Client: Which surface of FH protein interacting protein FIP2, from Asteroideae, does this 87-residue minibinder cover?

The target is: MLCKLSSLDHEATTTSIIRLATTDQDASGAGQLNLSRVDFSYACLKNVFFSHANLYDADFRMADLTHANLEGANLERADLRGAKLTNANLKGANLRYAYLNNADLKGAKLDGANLHEAYGSTMN

The starting binder is: MSKELKLGLLVSVFKSKDGKSSVIYIETTKIEKILKRLIEIAKKYNLQMGVNLAEDEEGEKYAQVFIVIPESNTEAKKEVLEFLKNQ

This is the structural model for those sequences.
Amino acid sequence: MLCKLSSLDHEATTTSIIRLATTDQDASGAGQLNLSRVDFSYACLKNVFFSHANLYDADFRMADLTHANLEGANLERADLRGAKLTNANLKGANLRYAYLNNADLKGAKLDGANLHEAYGSTMN
Amino acid sequence: MSKELKLGLLVSVFKSKDGKSSVIYIETTKIEKILKRLIEIAKKYNLQMGVNLAEDEEGEKYAQVFIVIPESNTEAKKEVLEFLKNQ
């Protein structure tokens, strides 16, 4: 299945991040978007903005996350096997216990990422 | 910008692993119109919603929106998808 380009391989730039919490919690510090345990397998998510999102135990198997912004995201236990993470921003992301077998991390930025107990991680 | 985004709206639907939630992902250049209505719907049904404002390489502004809907709330899912279908 061919993943369509959402923008001509352009890295996403953002001037603001707005997250709306519709729970009782006051969002003065912006509530974390909760996408935990969502099945994104095989999804086309190029340039997606997941900065600081809760992606705990999410399924990204074979997803296209090229140029995605995952800075500070919680990817603990996430399944990234076979995911395309080319040029993704993973700075400060929590990848504890994540599955990274066959993930394409070429050009990915991993400064400060937590890879403790991550499985199959390679830094090619 | 993708061909679909140049038409003003791109919609994807995902599900949680247990099938109990849908996540609707929207990219749109019709920022004010789409966000105003989606925020109204999210407040009506007490839904979690995430919004990011971005620019493409040509400087055109667009929004990336996530809406999380419990599958038990069939009216919320229907209202969001019918609104988006009519855009």

Consultant: It lies along the target strand bearing Ile18 and Leu20 and covers hydrophobic loop residues, including Leu33, Leu35, Val38, Phe40 and Val48. All structures and binding effects here are computed, not measured. Each mutant is compared with the parent, the best binder so far.

Client: Is binding worse or better with Glu4Met+Gln64Glu? Binder Glu4, in a loop, has no stable target contact, while Gln64, on strand 4, hydrogen-bonds to the backbone of target Asn47.

Consultant: Worse, by prediction. Met4 finds no partner, Glu64 only grazes target Lys46 through Phe49, and the binder shifts. Glutamate cannot donate a hydrogen bond as glutamine can, which may matter, but neither mutation is tested alone.

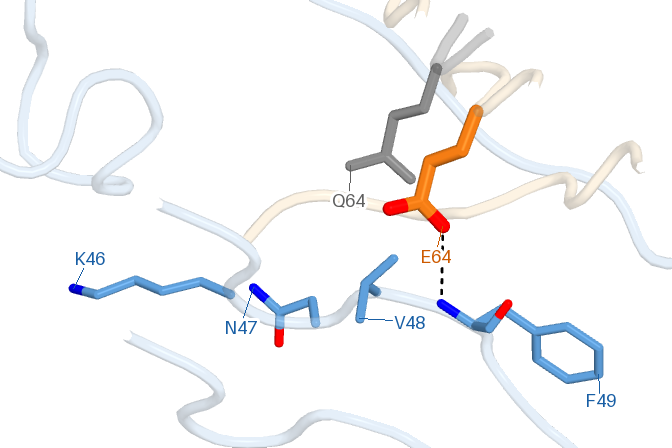
Gln64Glu near target Lys46 through Phe49, with the old side chain gray, the new one orange and target residues blue. Dashes in these pictures mark polar contacts in a single prediction; the text counts only contacts that most of the models share.

Client: Binder Phe14, on strand 1, rests against target Phe40 and Ala43. Does Phe14Met outperform the parent?

Consultant: No, it is predicted to underperform badly, and no reliable bound arrangement emerges. Flexible methionine probably cannot replace a broad, rigid ring on this hydrophobic patch.

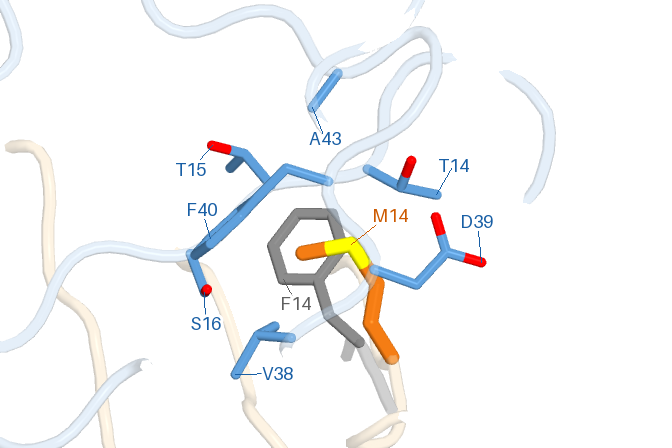
Phe14Met with target residues including Phe40 and Ala43.

Client: Binder Tyr25, on strand 2, leans on target Val48. With Tyr25His, does the binder hold on any differently?

Consultant: Yes, its modelled hold weakens. His25 keeps no lasting contact, the binder moves, and its Glu57 leaves target His10. The smaller, more polar ring likely covers valine less well.

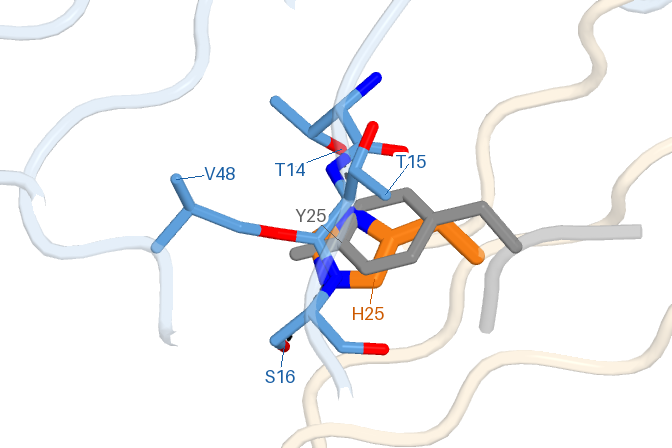
Tyr25His with target Thr14, Thr15, Ser16 and Val48.

Client: I need a binder at least as good as the parent. Does Glu57Asn, changing a loop residue that touches target His10, clear that bar?

Consultant: No, it is predicted to fall far short. The binder cannot be placed with confidence, so there are no contacts to explain why.

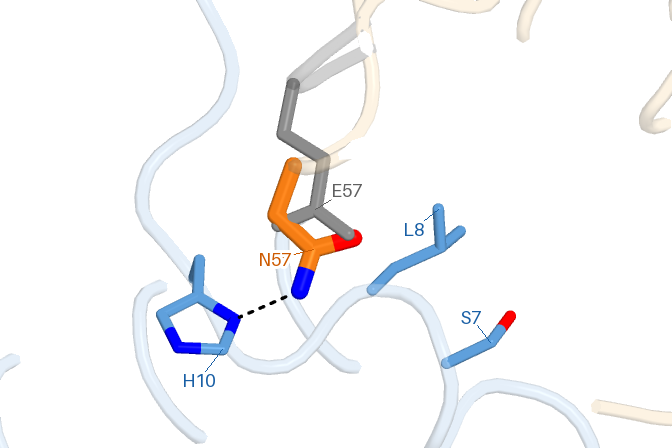
Glu57Asn with target Ser7, Leu8 and His10.

Client: Binder Val80, in helix 2, makes no consistent contact with the target. Does Val80Ile make this a weaker binder?

Consultant: No, a stronger one by prediction, and it becomes the parent. Ile80 also stays off the interface. It might improve the binder's internal packing, but the contacts offer no explanation.

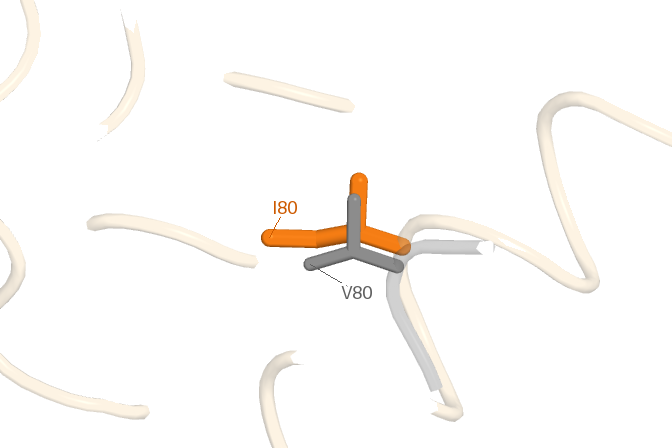
Val80Ile, with no target residue near enough to draw.

Client: Binder Ala54, on strand 3, just brushes target Thr13 and Thr14. Is binding worse or better with Ala54Asn?

Consultant: Better, as computed, so it is kept. Asn54 hydrogen-bonds to the backbone of target Asn47. Binder Gln64 switches from that backbone to target Lys46's and meets Val48, while binder Phe66 reaches target Leu45. The added amide plausibly helps seat the sheet against this loop.

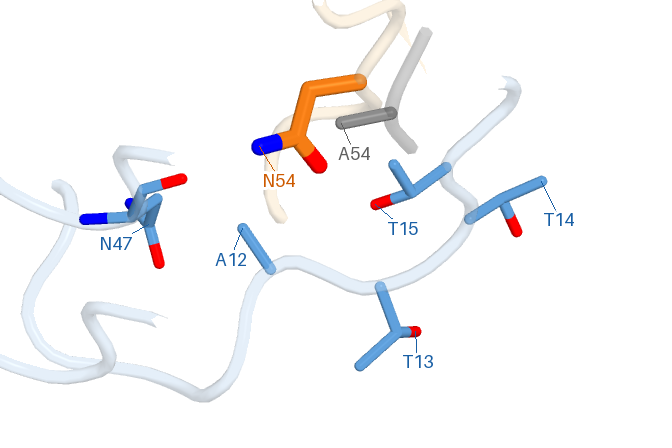
Ala54Asn with target Ala12 through Thr15 and Asn47.

Client: On the same strand, binder Asn52 lies against target Ile17 and Phe49. Does Asn52Val outperform the parent?

Consultant: No, predicted binding is much poorer. Val52 retains only target Phe49, and binder Leu47 and Gln48 lose hydrogen bonds to target Thr22 and Gln32. A branched, nonpolar side chain may fit badly here, disturbing contacts further along.

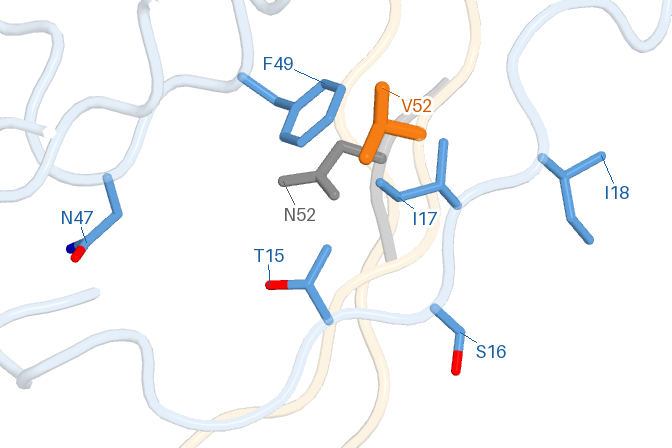
Asn52Val with target residues including Ile17 and Phe49.

Client: Binder Val51 pairs its backbone with target Ile18 and also nestles against that residue. Does swapping in Val51Ala change the hold?

Consultant: Yes, it is expected to hold better, and it is carried forward. Ala51 gives up the packing but keeps the pairing, and its backbone gains a hydrogen bond to target Arg19. Less bulk may let the strands settle together.

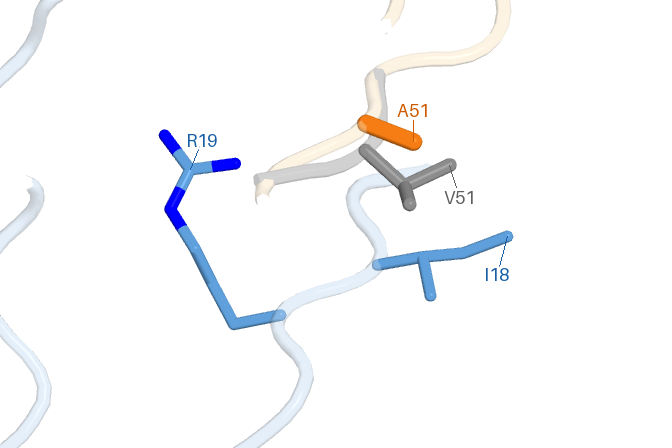
Val51Ala with target Ile18 and Arg19.

Client: The binder's terminal Met1 touches the target's Met1, and binder Leu53, on strand 3, pairs with the backbone of target Thr15 and Ser16. Is Met1Trp+Leu53Tyr at least as good as the parent?

Consultant: No, it falls far short in the prediction. Trp1 has no stable partner, Tyr53 rests on target Ile18 without the pairing, and the binder shifts. Disrupted strand pairing is a plausible cause, though the blame cannot be assigned to either mutation.

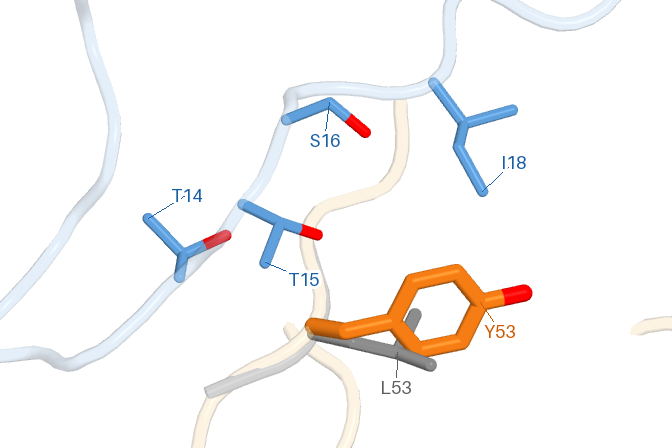
Leu53Tyr with target Thr14, Thr15, Ser16 and Ile18.

Client: In this parent, binder Glu57 only skims target Glu11. Does Glu57Val weaken binding?

Consultant: No, predicted binding is essentially unchanged, so the parent stays. Val57 meets target His10 and contacts appear elsewhere, without net benefit. Despite the asparagine result, this parent apparently does not need glutamate here.

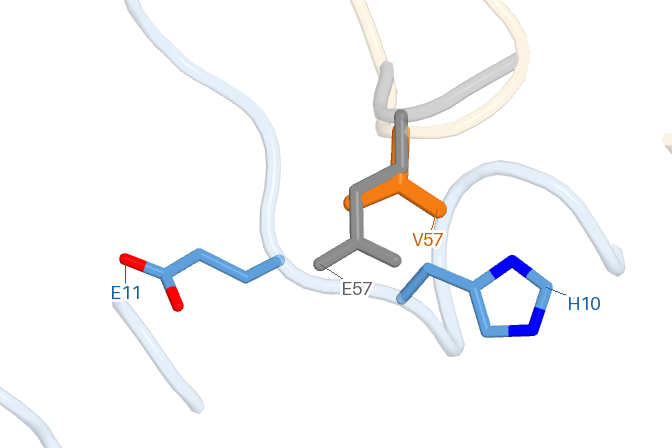
Glu57Val with target His10 and Glu11.

Client: Binder Asp56, ending strand 3, sits at the fringe of target Glu11 and Ala12. Is binding worse or better with Asp56Val?

Consultant: Neither, as modelled, and it is not kept. Val56 and binder Asn54 both settle against target Ala12, perhaps burying too little surface to matter.

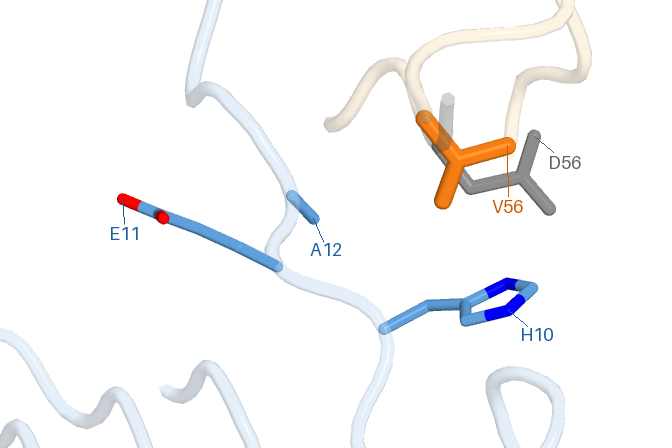
Asp56Val with target His10, Glu11 and Ala12.

Client: Binder Glu58, in the adjoining loop, has no regular partner. Does Glu58Arg outperform the parent?

Consultant: No, they are predicted to perform alike, so Glu58 stays. Arg58 lies against target His10 and hydrogen-bonds to it, but restraining a long, exposed side chain may cost as much as it gains.

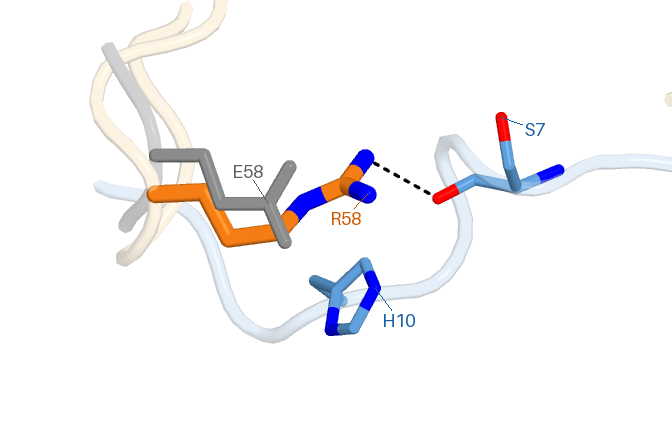
Glu58Arg with target Ser7 and His10.

Client: Binder Val23, on strand 2, fits against target Leu35 and Val38. Does the Val23Leu mutant hold on any differently?

Consultant: Yes, its predicted hold is far weaker. Leu23 additionally reaches target Phe40, but binder Tyr25 loses target Val48, and binder Met49 loses its backbone pairing with target Leu20. The larger side chain probably wedges a snug interface apart.

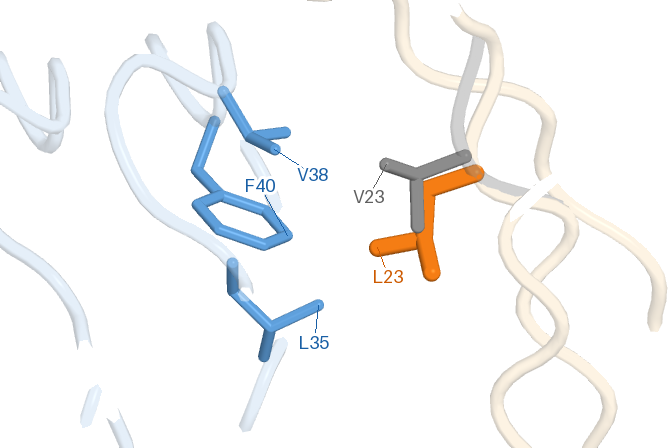
Val23Leu with target Leu35, Val38 and Phe40.

Client: Binder Lys15, on strand 1, bonds backbone to backbone with target Asp39. Does Lys15Phe at least match the parent?

Consultant: No, computed binding falls far below it. That bond survives, yet binder Leu53 loses its bonds to target Thr15, and binder Tyr62 leaves target Ala12. Removing a positive charge near aspartate might hurt, but the local contacts do not explain the drop.

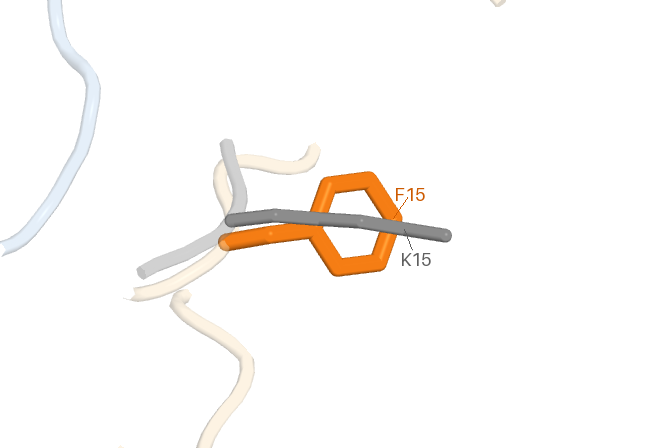
Lys15Phe, with no target residue within drawing range.

Client: On strand 3, binder Gly50 scarcely reaches target Ile18, Arg19 and Leu33, while binder Asn52 touches target Phe49. Does Gly50Gln+Asn52Ser make a weaker binder?

Consultant: No, it is predicted to be stronger and becomes the parent. Gln50 lies against target Ile17, Arg19 and Leu33, hydrogen-bonding to Arg19 and the backbone of Phe49. Ser52 makes only glancing contacts. Glutamine may fill a gap while serine leaves room, though their contributions cannot be separated.

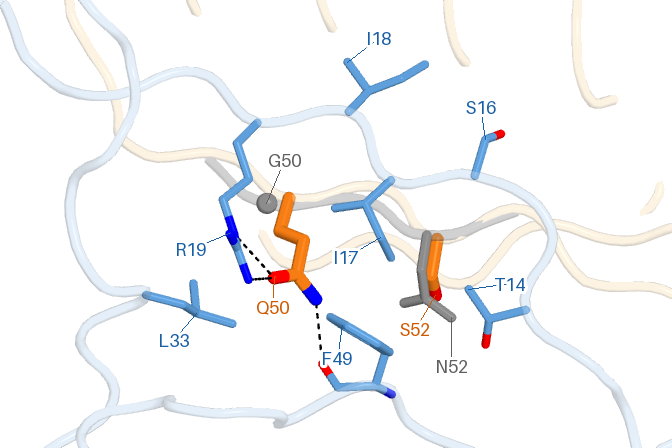
Gly50Gln+Asn52Ser with target residues including Ile17, Arg19, Leu33 and Phe49.

Client: Binder Gln48, in a loop, touches target Leu33 and hydrogen-bonds to the backbone of Asn34. Is binding worse or better with Gln48Met?

Consultant: Neither, by prediction, so the parent stands. Met48 contacts target Thr22, Leu33 and Asn34 without that bond, and binder Asn46 loses its bonds to target Thr23. Added packing may offset the lost polar contacts.

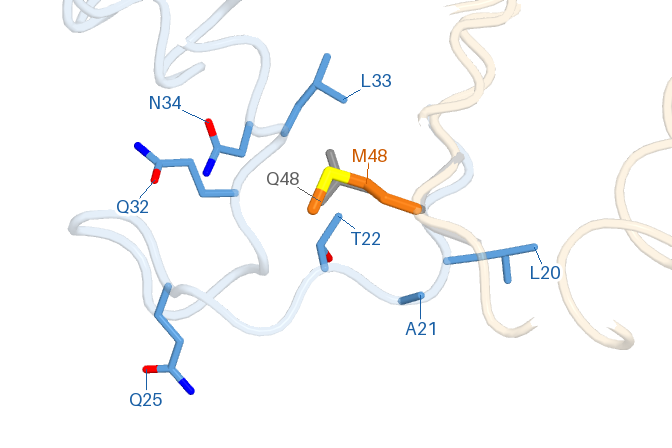
Gln48Met with target residues including Thr22, Leu33 and Asn34.

Client: Binder Glu57 now pairs its backbone with target Glu11 and presses against it, bringing like charges close. Does Glu57Ser outperform the parent?

Consultant: No, their computed binding is alike, and Glu57 remains. Ser57 preserves the pairing without the repulsion, but binder Ile39 and Asn46 lose contacts elsewhere, possibly cancelling any relief.

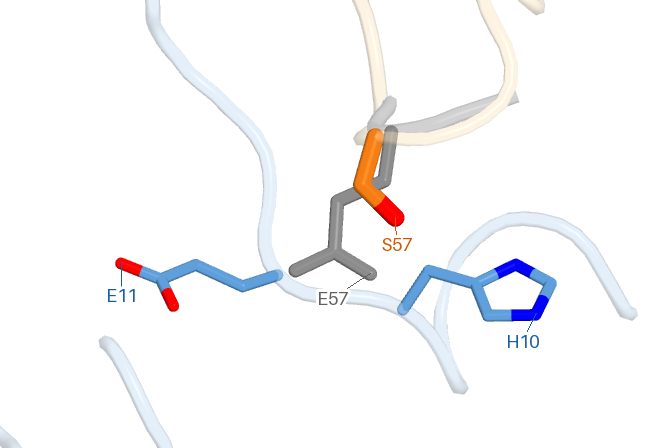
Glu57Ser with target His10 and Glu11.

Client: Binder Ile39 and Lys43, in helix 1, both rest on target Leu20. Does Ile39Thr+Lys43Ala change the hold?

Consultant: Not really; the predicted hold is about the same, and neither mutation is kept. Both shorter side chains hardly reach Leu20, while binder Tyr62 gains a hydrogen bond to target Asn47. This helix packing seems dispensable, or its loss is compensated.

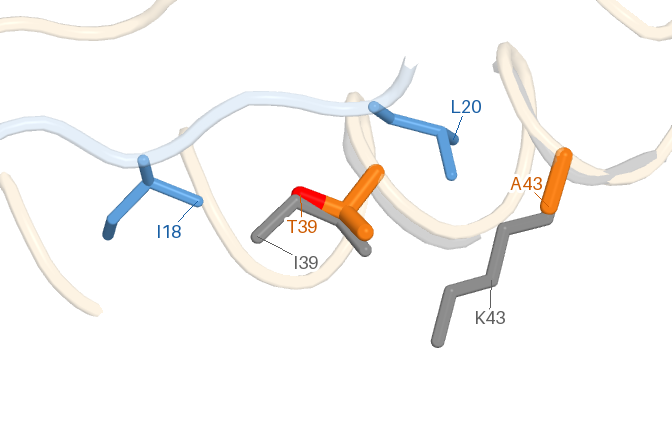
Ile39Thr+Lys43Ala with target Ile18 and Leu20.

Client: Which design comes out best overall?

Consultant: The one carrying Gly50Gln+Val51Ala+Asn52Ser+Ala54Asn+Val80Ile. It is predicted to bind far better than the start, with a confidently modelled interface.

Its sequence is: MSKELKLGLLVSVFKSKDGKSSVIYIETTKIEKILKRLIEIAKKYNLQMQASLNEDEEGEKYAQVFIVIPESNTEAKKEILEFLKNQ

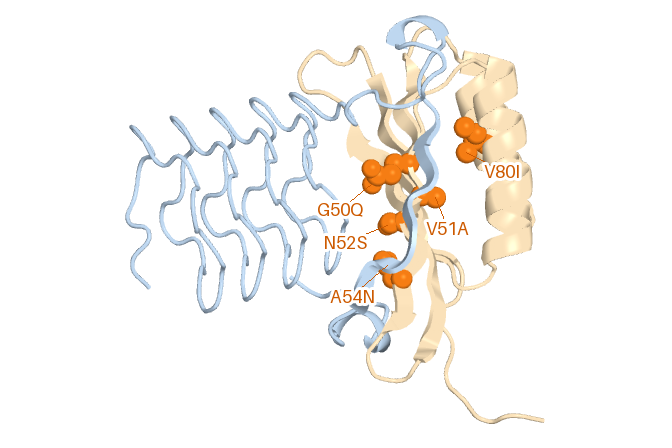
The whole final complex, with the target pale blue, the binder pale orange and side chains that differ from the start as orange spheres.

Client: So what does this target want from a binder?

Consultant: The predictions favor a binder strand, from Met49 to Glu55, that pairs its backbone with the target strand from Thr13 to Leu20. Along it they favor a small alanine at 51, a hydrogen-bonding asparagine at 54, which ends up bonded to target Thr14, and a long polar glutamine at 50 together with serine at 52. Away from the interface, they prefer isoleucine at binder position 80.

They also favor closely fitted hydrophobic side chains over the target's loops: aromatic Phe14 and Tyr25 and compact Val23 on the binder. Binder Phe66 shares that patch, and binder Lys17 forms a salt bridge with target Asp57, though neither is tested by mutation. Binder Lys15 and Gln64 look best retained.

The changes to avoid in the binder, by these predictions, are methionine at 14, histidine at 25, extra bulk at 23, phenylalanine at 15, valine at 52 and possibly tyrosine at 53. Positions 56 to 58 tolerate several substitutions without gain, although asparagine at 57 fares very poorly in the starting binder. Above all, the predictions favor preserving the strand pairing and the hydrophobic fit over simply adding contacts.